Designing an antibody Fv against a bacterial S4 domain protein

The chemical problem at this site is that oily and charged groups lie close together. The target, a bacterial S4 domain protein, presents leucine and phenylalanine side chains among aspartates, lysine and glutamines, so a binder has to cover hydrophobic surface without stranding polar groups. The structures and binding verdicts here all come from prediction, not experiment.

Target sequence: MRLDKFLKLYRIIKRRTLAQQACDDGFVLVNGRPAKSGKELSQNDEVTVNFTQAGNRVRVKILRLRDGNVVSPEDISVTEEKLQ

Starting Fv: VH: QVQLVQSGAEVKKPGSSVKVSCKASGGTSIILFISWVRQAPGQGLEWMGWIFRLQGKTNYAQKFQGRVIITADESSNTAYMELNSLKSEDTAVYYCAKPLRPKGEKQPYNLGGGLDIWGQGTMVTVSS VL: DIVLTQTPLSLPVSLGDQASISCRSSQSLLNSDGFTYLHWYLQKPGQSPKLLIYKVSNRASGVPDRFSGSGSGTDFTLKISRVEAEDLGVYFCSQAGLYGRMTFGAGTKLELK

The two are predicted to dock like this:
């Protein structure tokens, strides 16, 4: 699953085009490294989104990676950190 | 390369509202941060607020809190600033601007950066 | 809110002079990330402001090297080593901090004697 699709489907970023731009602007890390919007994700990857201006960081661990557009809360583990 | 193009000049009566648009063109990127700054005739620059589009978060200068609404269109590269309950002292040029996106630097992209691209400005005249 | 005090408010010069403009903030502009978000703009008559210097001392793209910025904490300076006609206009300092609550100095008009 592409990183930008993942971010949209699990509602980390509201729109896919915004998710693409967030990746291009360096807000998104996969396993601690900046990642492009087209990066293919794997089970056990950790996706971090640095919402610096909003004062938070969201870390998402991928527990189960599905094909298609069907998602479950059990697919991911989310940790939110306040940065202020 | 990227340009911020604003809507045209407006003449308003006291008590009405104005909504100014700011569209990014000439580039391929969605602009994640937009600040709004105004300038009354012969006066200095006054920050009104900003929008961070990734989470739809806004922040307003206290002077404008309750009168200003900054939004962005989800499907286009356009931001809006609406100022309500207009008074004659709201007569000004209204600018949108974006912060510099750092290149070759190890630092976050945020609204703390210098505003490197400005719209052409929108004159709003409030007269009775 | 952070107050920025610019001095002088008007700076008459001859072409070729060195010019120096001061910006003093009501509190330290050093942020928790180690950066100082103090910027300088030039506004020419009838134009939008243009970024000259960002984060104290970095020249924006296309800005000539006769412009330099310096300072730390609460005291900041913009210098023009040799004023040219295209440098005339109003100079503003600004601060935004990490969270972007921006304020501007009142401006310094650089004008011919």
């Amino acid at each position: 699953m592409r990183l930008d699709k993942f971010l949209k489907l699990y509602r980390i970023i509201k729109r896919r085009t915004l998710a693409q731009q967030a990746c291009d602007d360096g807000f998104v890390l996969v396993n601690g490294r900046p990642a492009k919007s087209g990066k293919e994700l794997s089970q056990n990857d950790e996706v971090t989104v640095n919402f610096t201006q909003a004062g938070n960081r969201v870390r998402v661990k991928i527990l189960r990676l599905r094909d298609g557009n069907v998602v479950s809360p059990e697919d991911i583990s989310v940790t939110e950190e306040k940065l202020q | 390369q990227v340009q911020l193009v604003q809507s045209g000049a407006e003449v308003k009566k006291p008590g009405s509202s104005v909504k100014v648009s700011c569209k990014a063109s000439g580039g391929t990127s969605i602009i994640l941060f937009i600040s709004w700054v105004r300038q009354a005739p012969g006066q200095g620059l006054e920050w009104m607020g900003w929008i961070f589009r990734l989470q739809g978060k806004t922040n307003y200068a206290q002077k404008f809190q309750g009168r200003v609404i900054i939004t962005a269109d989800e499907s286009s590269n356009t931001a809006y600033m609406e100022l309500n309950s207009l008074k004659s002292e709201d007569t000004a040029v209204y600018y949108c601007a974006k912060p510099l996106r750092p290149k070759g630097e190890k630092q976050p992209y945020n609204l703390g950066g210098g505003l490197d691209i400005w719209g052409q400005g929108t004159m709003v005249t409030v007269s009775s | 809110d952070i107050v920025l005090t610019q001095t002088p408010l008007s700076l008459p010069v001859s072409l070729g002079d060195q010019a120096s403009i001061s910006c003093r903030s009501s509190q330290s502009l050093l942020n928790s990330d180690g950066f100082t978000y103090l910027h300088w703009y030039l506004q020419k008559p009838g134009q939008s402001p243009k970024l000259l210097i960002y984060k104290v001392s970095n020249r924006a793209s296309g800005v000539p090297d006769r412009f330099s910025g310096s300072g730390s904490g609460t005291d900041f300076t913009l210098k023009i080593s040799r004023v040219e006609a295209e440098d005339l206009g109003v100079y503003f300092c600004s601060q935004a901090g990490l969270y972007g609550r921006m304020t501007f100095g009142a401006g310094t008009k650089l004008e011919l004697k």

Numbering runs sequentially along each chain, with no antibody scheme applied. Each variant is built on, and compared with, the best design so far, which I call the template.

The first variant has glycine in place of heavy-chain Pro108 and asparagine in place of light-chain Phe35. It is less likely to bind, by the model. Neither original residue holds a steady contact, and the variant has no reliable pose, so contacts don't explain the loss.

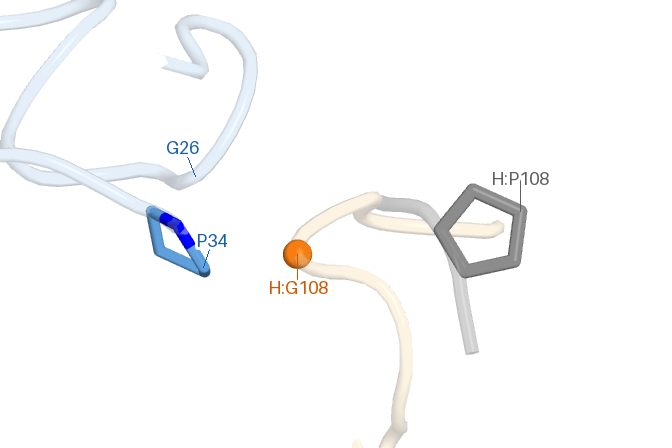
Glycine at heavy-chain 108, overlaid on the template's pose near target Gly26 and Pro34, with old side chains gray, new ones orange and target residues blue. These views use one predicted model apiece and draw its polar contacts as dashes; the text goes by what most predictions agree on, which may be fewer bonds.

Next come methionine in place of heavy-chain Leu32, alanine in place of Leu54 and arginine in place of Tyr109, plus asparagine in place of light-chain Tyr99. The calculation disfavors them. No dependable pose emerges. All three original heavy-chain residues lie against target Phe27, and Leu54 also reaches target Leu18, Ala22 and Phe51, so lost hydrophobic cover is a plausible cause.

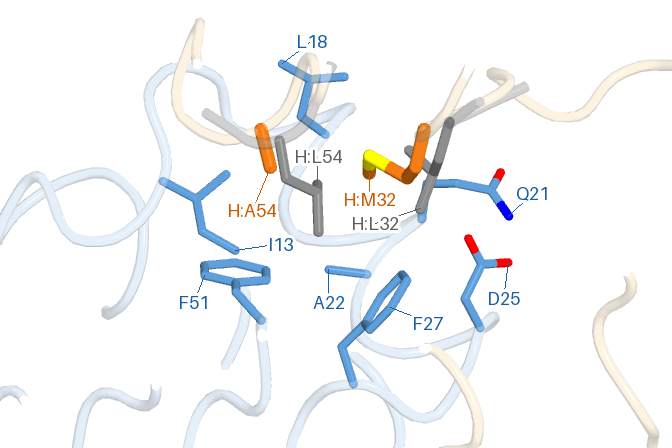
Methionine at heavy-chain 32 and alanine at 54, with target Leu18, Gln21, Phe27 and Phe51.

Tyrosine in place of heavy-chain Arg101 and leucine in place of Gly112, with tryptophan in place of light-chain Leu98 and leucine in place of Gly100, are predicted to be harmful. The docking becomes uncertain. Arg101 makes a salt bridge with target Asp25, which tyrosine cannot do, and the other edits add bulk around target Gln53. Either could matter.

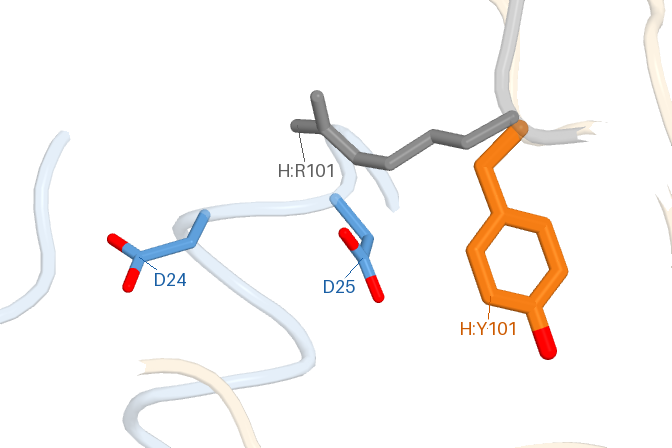
Tyrosine at heavy-chain 101, overlaid on the template's pose beside target Asp24 and Asp25.

With proline in place of heavy-chain Leu32, serine in place of Arg53 and alanine in place of Tyr109, binding is less likely, by the model. There is no trustworthy pose. Arg53 only grazes the target, so I suspect the other edits, which shrink side chains resting on target Asp25 and Phe27.

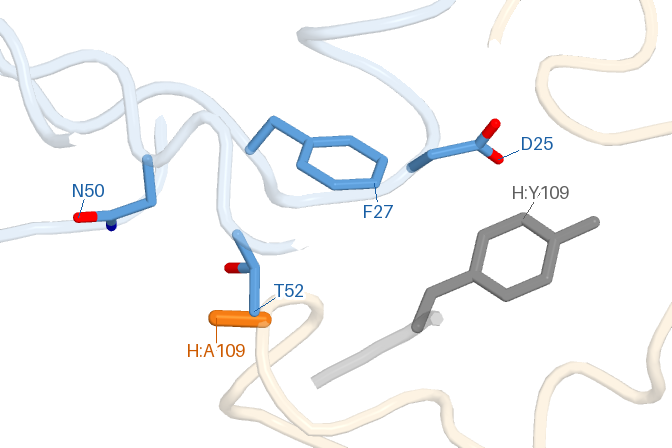
Alanine at heavy-chain 109, overlaid on the template's pose near target Asp25 and Phe27.

Another variant puts arginine in place of heavy-chain Lys57, phenylalanine in place of Leu111 and lysine in place of Gly112. It is disfavored by the calculation. Lys57 hydrogen-bonds to the backbone of target Ala54, while Leu111 and Gly112 sit by target Gln53. Larger residues may crowd that loop, though the variant yields no firm pose to check.

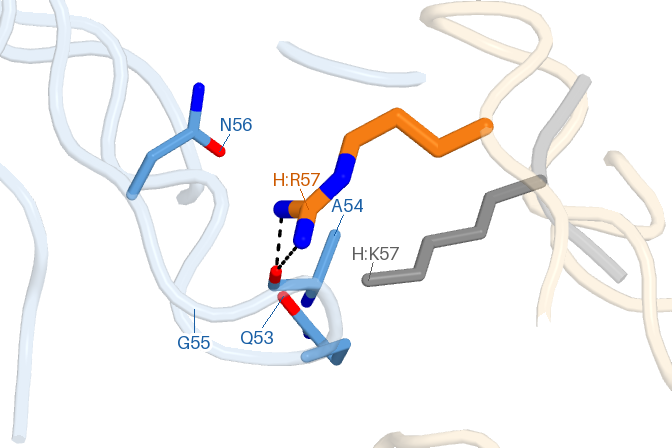
Arginine at heavy-chain 57, with target Gln53, Ala54, Gly55 and Asn56.

Phenylalanine in place of both heavy-chain Tyr109 and Leu111, with tyrosine in place of light-chain Met102, is predicted to be harmless but no real gain, so the template stays. Phe109 still covers target Asp25 and Phe27, suggesting the hydroxyl is dispensable here. Phe111 keeps the backbone hydrogen bond to target Gln53 and adds target Ala54, while heavy-chain Phe33 and Trp50 lose contacts. Since Phe111 can be tolerated, the previous loss probably involves its companion edits.

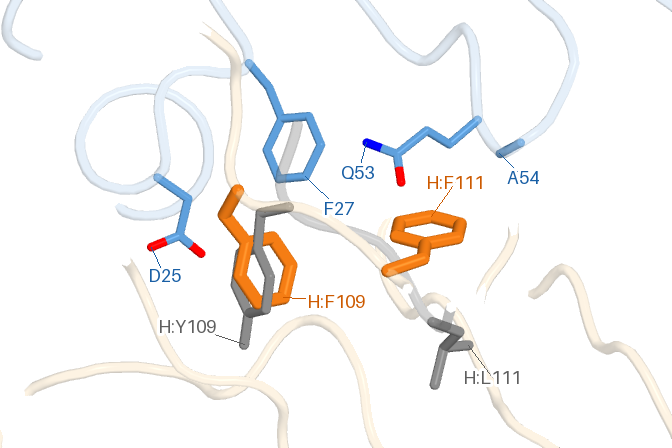
Phenylalanines at heavy-chain 109 and 111, with target Asp25, Phe27, Gln53 and Ala54.

Now take proline in place of heavy-chain Ile30 and asparagine in place of both Leu54 and Arg101. The model rates this less likely to bind. It settles on no pose, and each edit is suspect. Ile30 lies along the target helix at Thr17, Leu18 and Gln21, Asn54 brings an amide to an oily patch, and Asn101 has no charge for target Asp25.

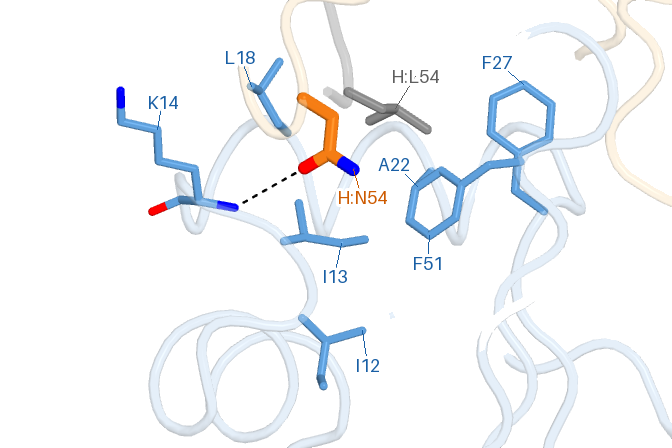
Asparagine at heavy-chain 54, with target Leu18, Ala22, Phe27 and Phe51.

Aspartate in place of heavy-chain Tyr109, methionine in place of Leu111 and threonine in place of light-chain Tyr99 are together predicted to be harmful. The pose is unresolved. Aspartate removes a ring from target Phe27 and would put negative charge near target Asp25. So far, only an aromatic replacement at 109 has kept pace with the template.

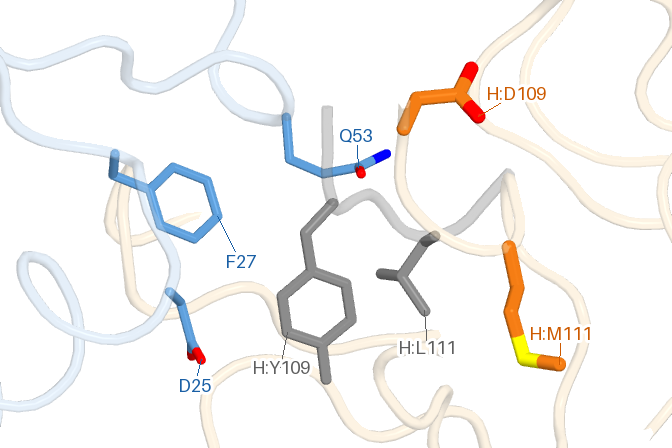
Aspartate at heavy-chain 109 and methionine at 111, overlaid on the template's pose near target Asp25, Phe27 and Gln53.

The next variant has aspartate in place of heavy-chain Phe52, glycine in place of Pro108, isoleucine in place of light-chain Leu98 and proline in place of Met102. The calculation favors it, and it becomes the template. Position 52 gives up target Phe27 and Phe51 but keeps Gln53, and light-chain 98 loses its hydrogen bond to target Gln53. The pose shifts, bringing heavy-chain Pro102 onto target Gly26 and Phe27. That reseating may be the benefit, though no single edit can be credited.

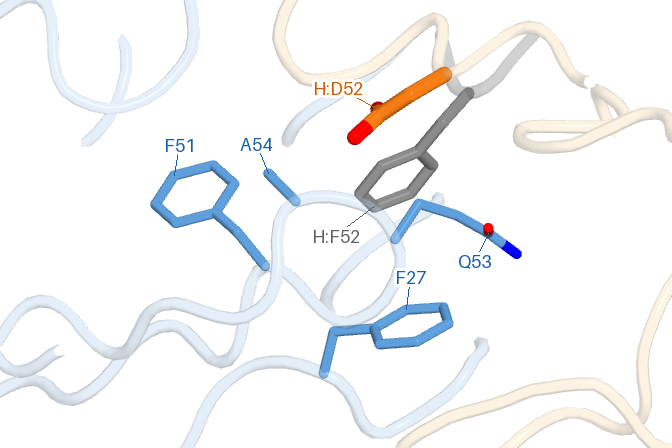
Aspartate at heavy-chain 52, with target Phe27, Phe51, Gln53 and Ala54.

With leucine in place of heavy-chain Phe33 and phenylalanine in place of both heavy-chain Leu54 and light-chain Tyr99, the design is far less likely to bind, by the model. No convincing pose survives. Phe33 rests on target Phe27 and Gln53, and Leu54 fits among target Ile13, Leu18, Ala22 and Phe51. Smaller, polar and larger residues at 54 have now all appeared in losing variants, hinting that shape matters along with hydrophobicity.

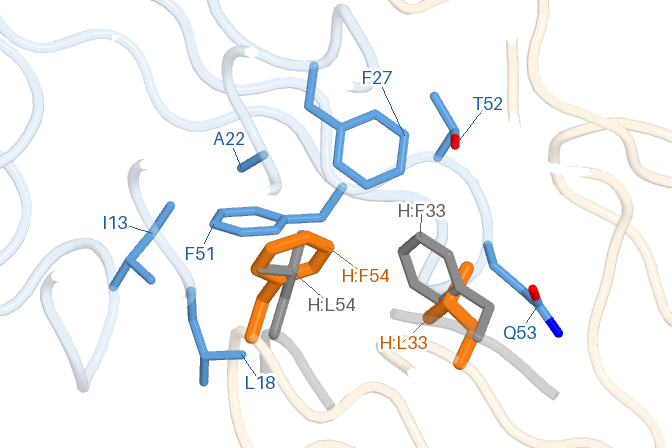
Leucine at heavy-chain 33 and phenylalanine at 54, with target Ile13, Leu18, Phe27, Phe51 and Gln53.

Asparagine in place of heavy-chain Ser29, proline in place of Ile30, alanine in place of Gly56 and tyrosine in place of Pro102 are strongly disfavored by the calculation. The complex is left ill-defined. Ile30 makes a backbone hydrogen bond to target Gln21, which proline, lacking an amide hydrogen, might disrupt. Tyrosine could also upset the fit of Pro102 against target Gly26 and Phe27.

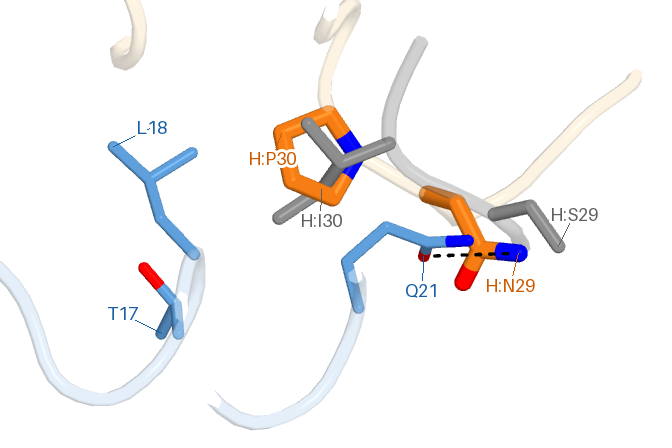
Asparagine at heavy-chain 29 and proline at 30, with target Thr17, Leu18 and Gln21.

Aspartate in place of heavy-chain Gly56 and glycine in place of light-chain Ala96 are predicted to be helpful, and both enter the template. Asp56 only brushes target Lys14, as the glycine did, although their opposite charges may attract. Gly96 makes no steady contact, but neighboring light-chain Gly97 gains a hydrogen bond to target Gln53, and heavy-chain Tyr109 gains one to target Gly26. The gain comes despite heavy-chain Arg101 losing its salt bridge.

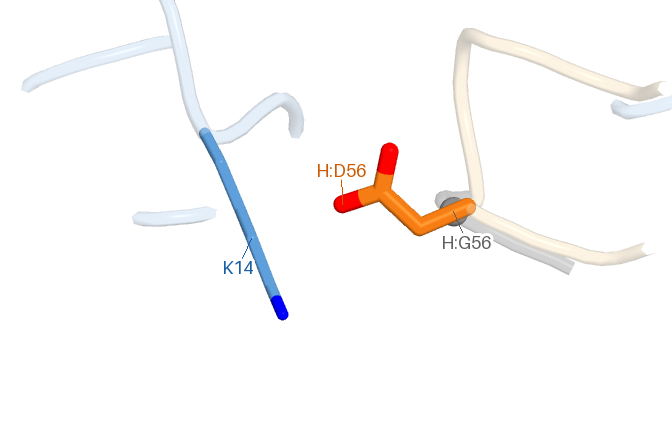
Aspartate at heavy-chain 56, with target Lys14.

Then there is valine in place of heavy-chain Leu32, methionine in place of Asp52 and valine in place of light-chain Ser32. By the model, binding is much less likely. Heavy-chain Val32 no longer reaches target Ala22, and light-chain Val32 drops serine's hydrogen bond to target Leu83. Met52 recovers target Phe27 and Phe51, but the pose shifts and heavy-chain Phe33 and Pro102 come off Phe27. A hydrophobic residue at 52 may compete with them for that ring.

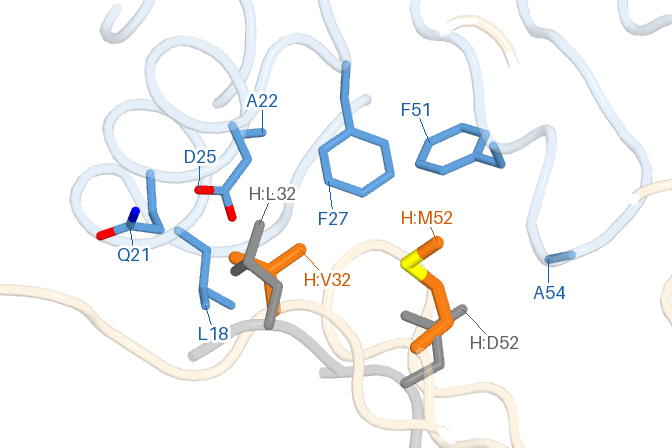
Valine at heavy-chain 32 and methionine at 52, with target Gln21, Ala22, Phe27 and Phe51.

Aspartate in place of heavy-chain Leu32, phenylalanine in place of Arg53 and asparagine in place of Gly113 are favored by the calculation, giving a new template. The edited residues' contacts don't explain it. Asp32 trades packing on target Gln21, Ala22 and Phe27 for a like charge near target Asp25, while Phe53 makes only glancing contact and Asn113 no steady one. The shifted pose may help, as heavy-chain Ile30 gains target Leu18 and heavy-chain Trp50 and Asp52 gain target Ala54. Leucine at 32 is evidently not essential.

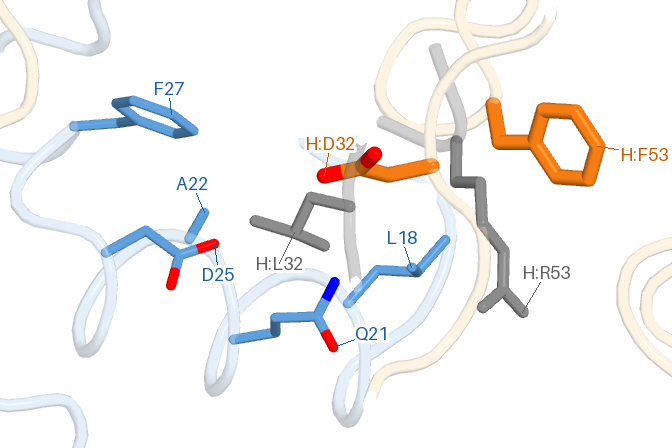
Aspartate at heavy-chain 32 and phenylalanine at 53, with target Leu18, Gln21, Asp25 and Phe27.

Histidine in place of heavy-chain Gly104 and alanine in place of Glu105, with glycine in place of light-chain Asn31 and arginine in place of Tyr99, make binding more likely, by the model. All are carried forward. Direct contact actually thins, as Ala105 eases off target Pro34 and Arg99 off target Gln84, though heavy-chain Leu111 gains target Leu83. Removing an acid near the target's aspartates might help, but that is a guess.

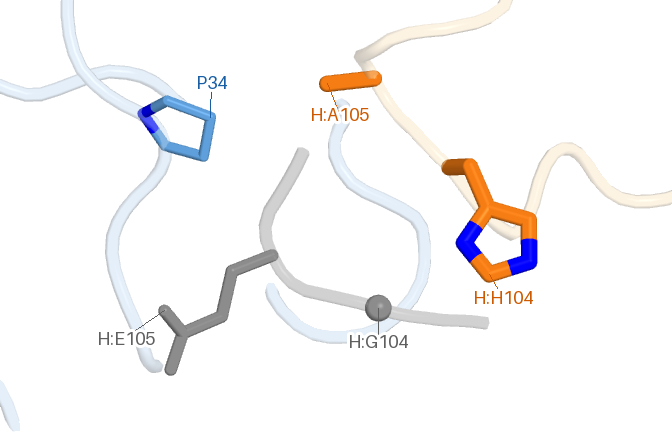
Histidine at heavy-chain 104 and alanine at 105 near target Pro34, with the previous binder overlaid on the new pose.

Glutamate in place of heavy-chain Gln55 and glycine in place of Asn113 are predicted to be very harmful. No credible pose remains. Gln55 lies on target Phe51 and hydrogen-bonds to target Asn56. Glutamate has nearly the same shape, but cannot donate a side-chain hydrogen bond and would press a charge against the ring. Position 113 barely meets the target, yet reverting it may undo part of an earlier gain.

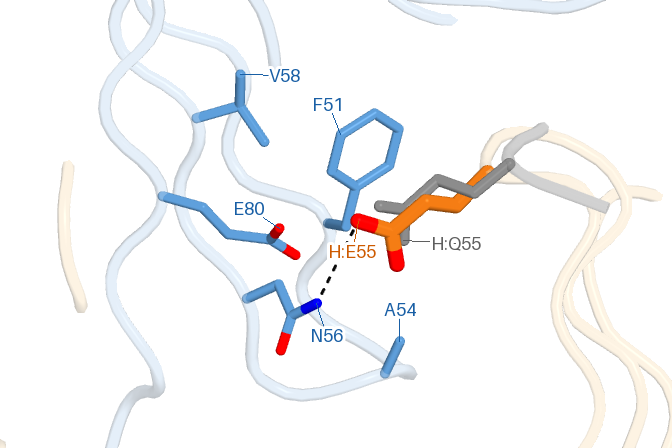
Glutamate at heavy-chain 55, with target Phe51, Asn56 and Glu80.

Serine in place of heavy-chain Phe33, leucine in place of Ile34, histidine in place of Asn110 and arginine in place of Leu111 are disfavored by the calculation. His110 and Arg111 add hydrogen bonds along target Thr52 to Ala54. However, position 33 loses target Ala54, position 111 loses target Leu83, and heavy-chain Ile30 loses target Thr17, Leu18 and its hydrogen bond to Gln21. The new polar bonds apparently fail to repay that loss.

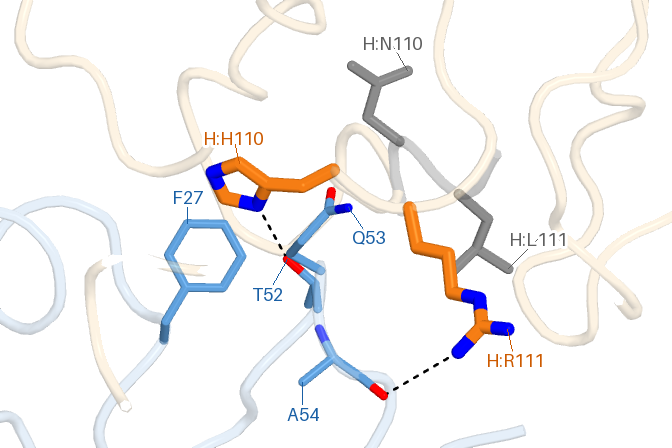
Histidine at heavy-chain 110 and arginine at 111 near target Phe27, Thr52, Gln53 and Ala54, with the template overlaid on the new pose.

The best design overall is the template that gained heavy-chain His104 and Ala105 with light-chain Gly31 and Arg99. It has a confidently modelled interface and is far more likely to bind than the start, by the model.

Final Fv: VH: QVQLVQSGAEVKKPGSSVKVSCKASGGTSIIDFISWVRQAPGQGLEWMGWIDFLQDKTNYAQKFQGRVIITADESSNTAYMELNSLKSEDTAVYYCAKPLRPKHAKQGYNLGNGLDIWGQGTMVTVSS VL: DIVLTQTPLSLPVSLGDQASISCRSSQSLLGSDGFTYLHWYLQKPGQSPKLLIYKVSNRASGVPDRFSGSGSGTDFTLKISRVEAEDLGVYFCSQGGIRGRPTFGAGTKLELK

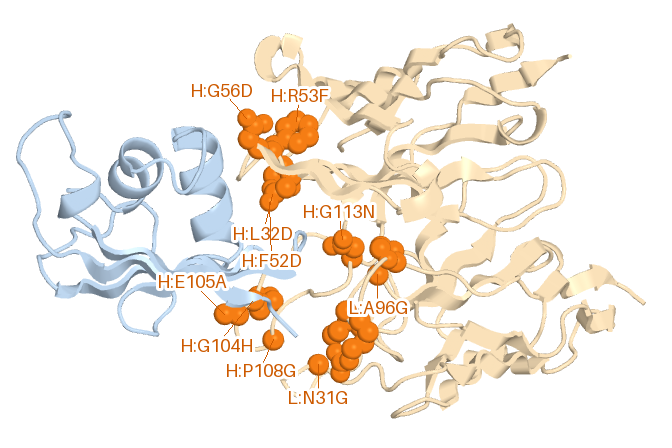
The final complex, with the target pale blue, the binder pale orange and side chains that differ from the start as orange spheres.

So what does this target want? Every variant combines edits, so single-position preferences are inferences. The predictions favor hydrophobic anchors of the right size: heavy-chain Leu54 among target Ile13, Leu18, Phe27 and Phe51, heavy-chain Ile30 on the target helix, and heavy-chain Pro102 on target Phe27. They also favor aromatic rings at heavy-chain 33 and 109, which end up on target Gln53 and Ala54 and on target Asn50 and Thr52 respectively, and a hydrophobic residue at heavy-chain 111.

Around these anchors, the modelled interface pairs heavy-chain Asp56 and Glu74 with target Lys14, heavy-chain Arg101 with target Asp25, and neutral heavy-chain Gln55 with target Phe51 and Asn56. Light-chain Ser32 hydrogen-bonds to the target's C-terminus, and aspartate does well at heavy-chain 52. Heavy-chain Asp32 is tolerated, but its like charge is nothing to copy on principle.

The predictions argue against proline at heavy-chain 30, replacing Leu54, an acid at 55, a nonaromatic residue at 109, bulk at 112, and extra hydrogen bonds bought by unseating the anchors.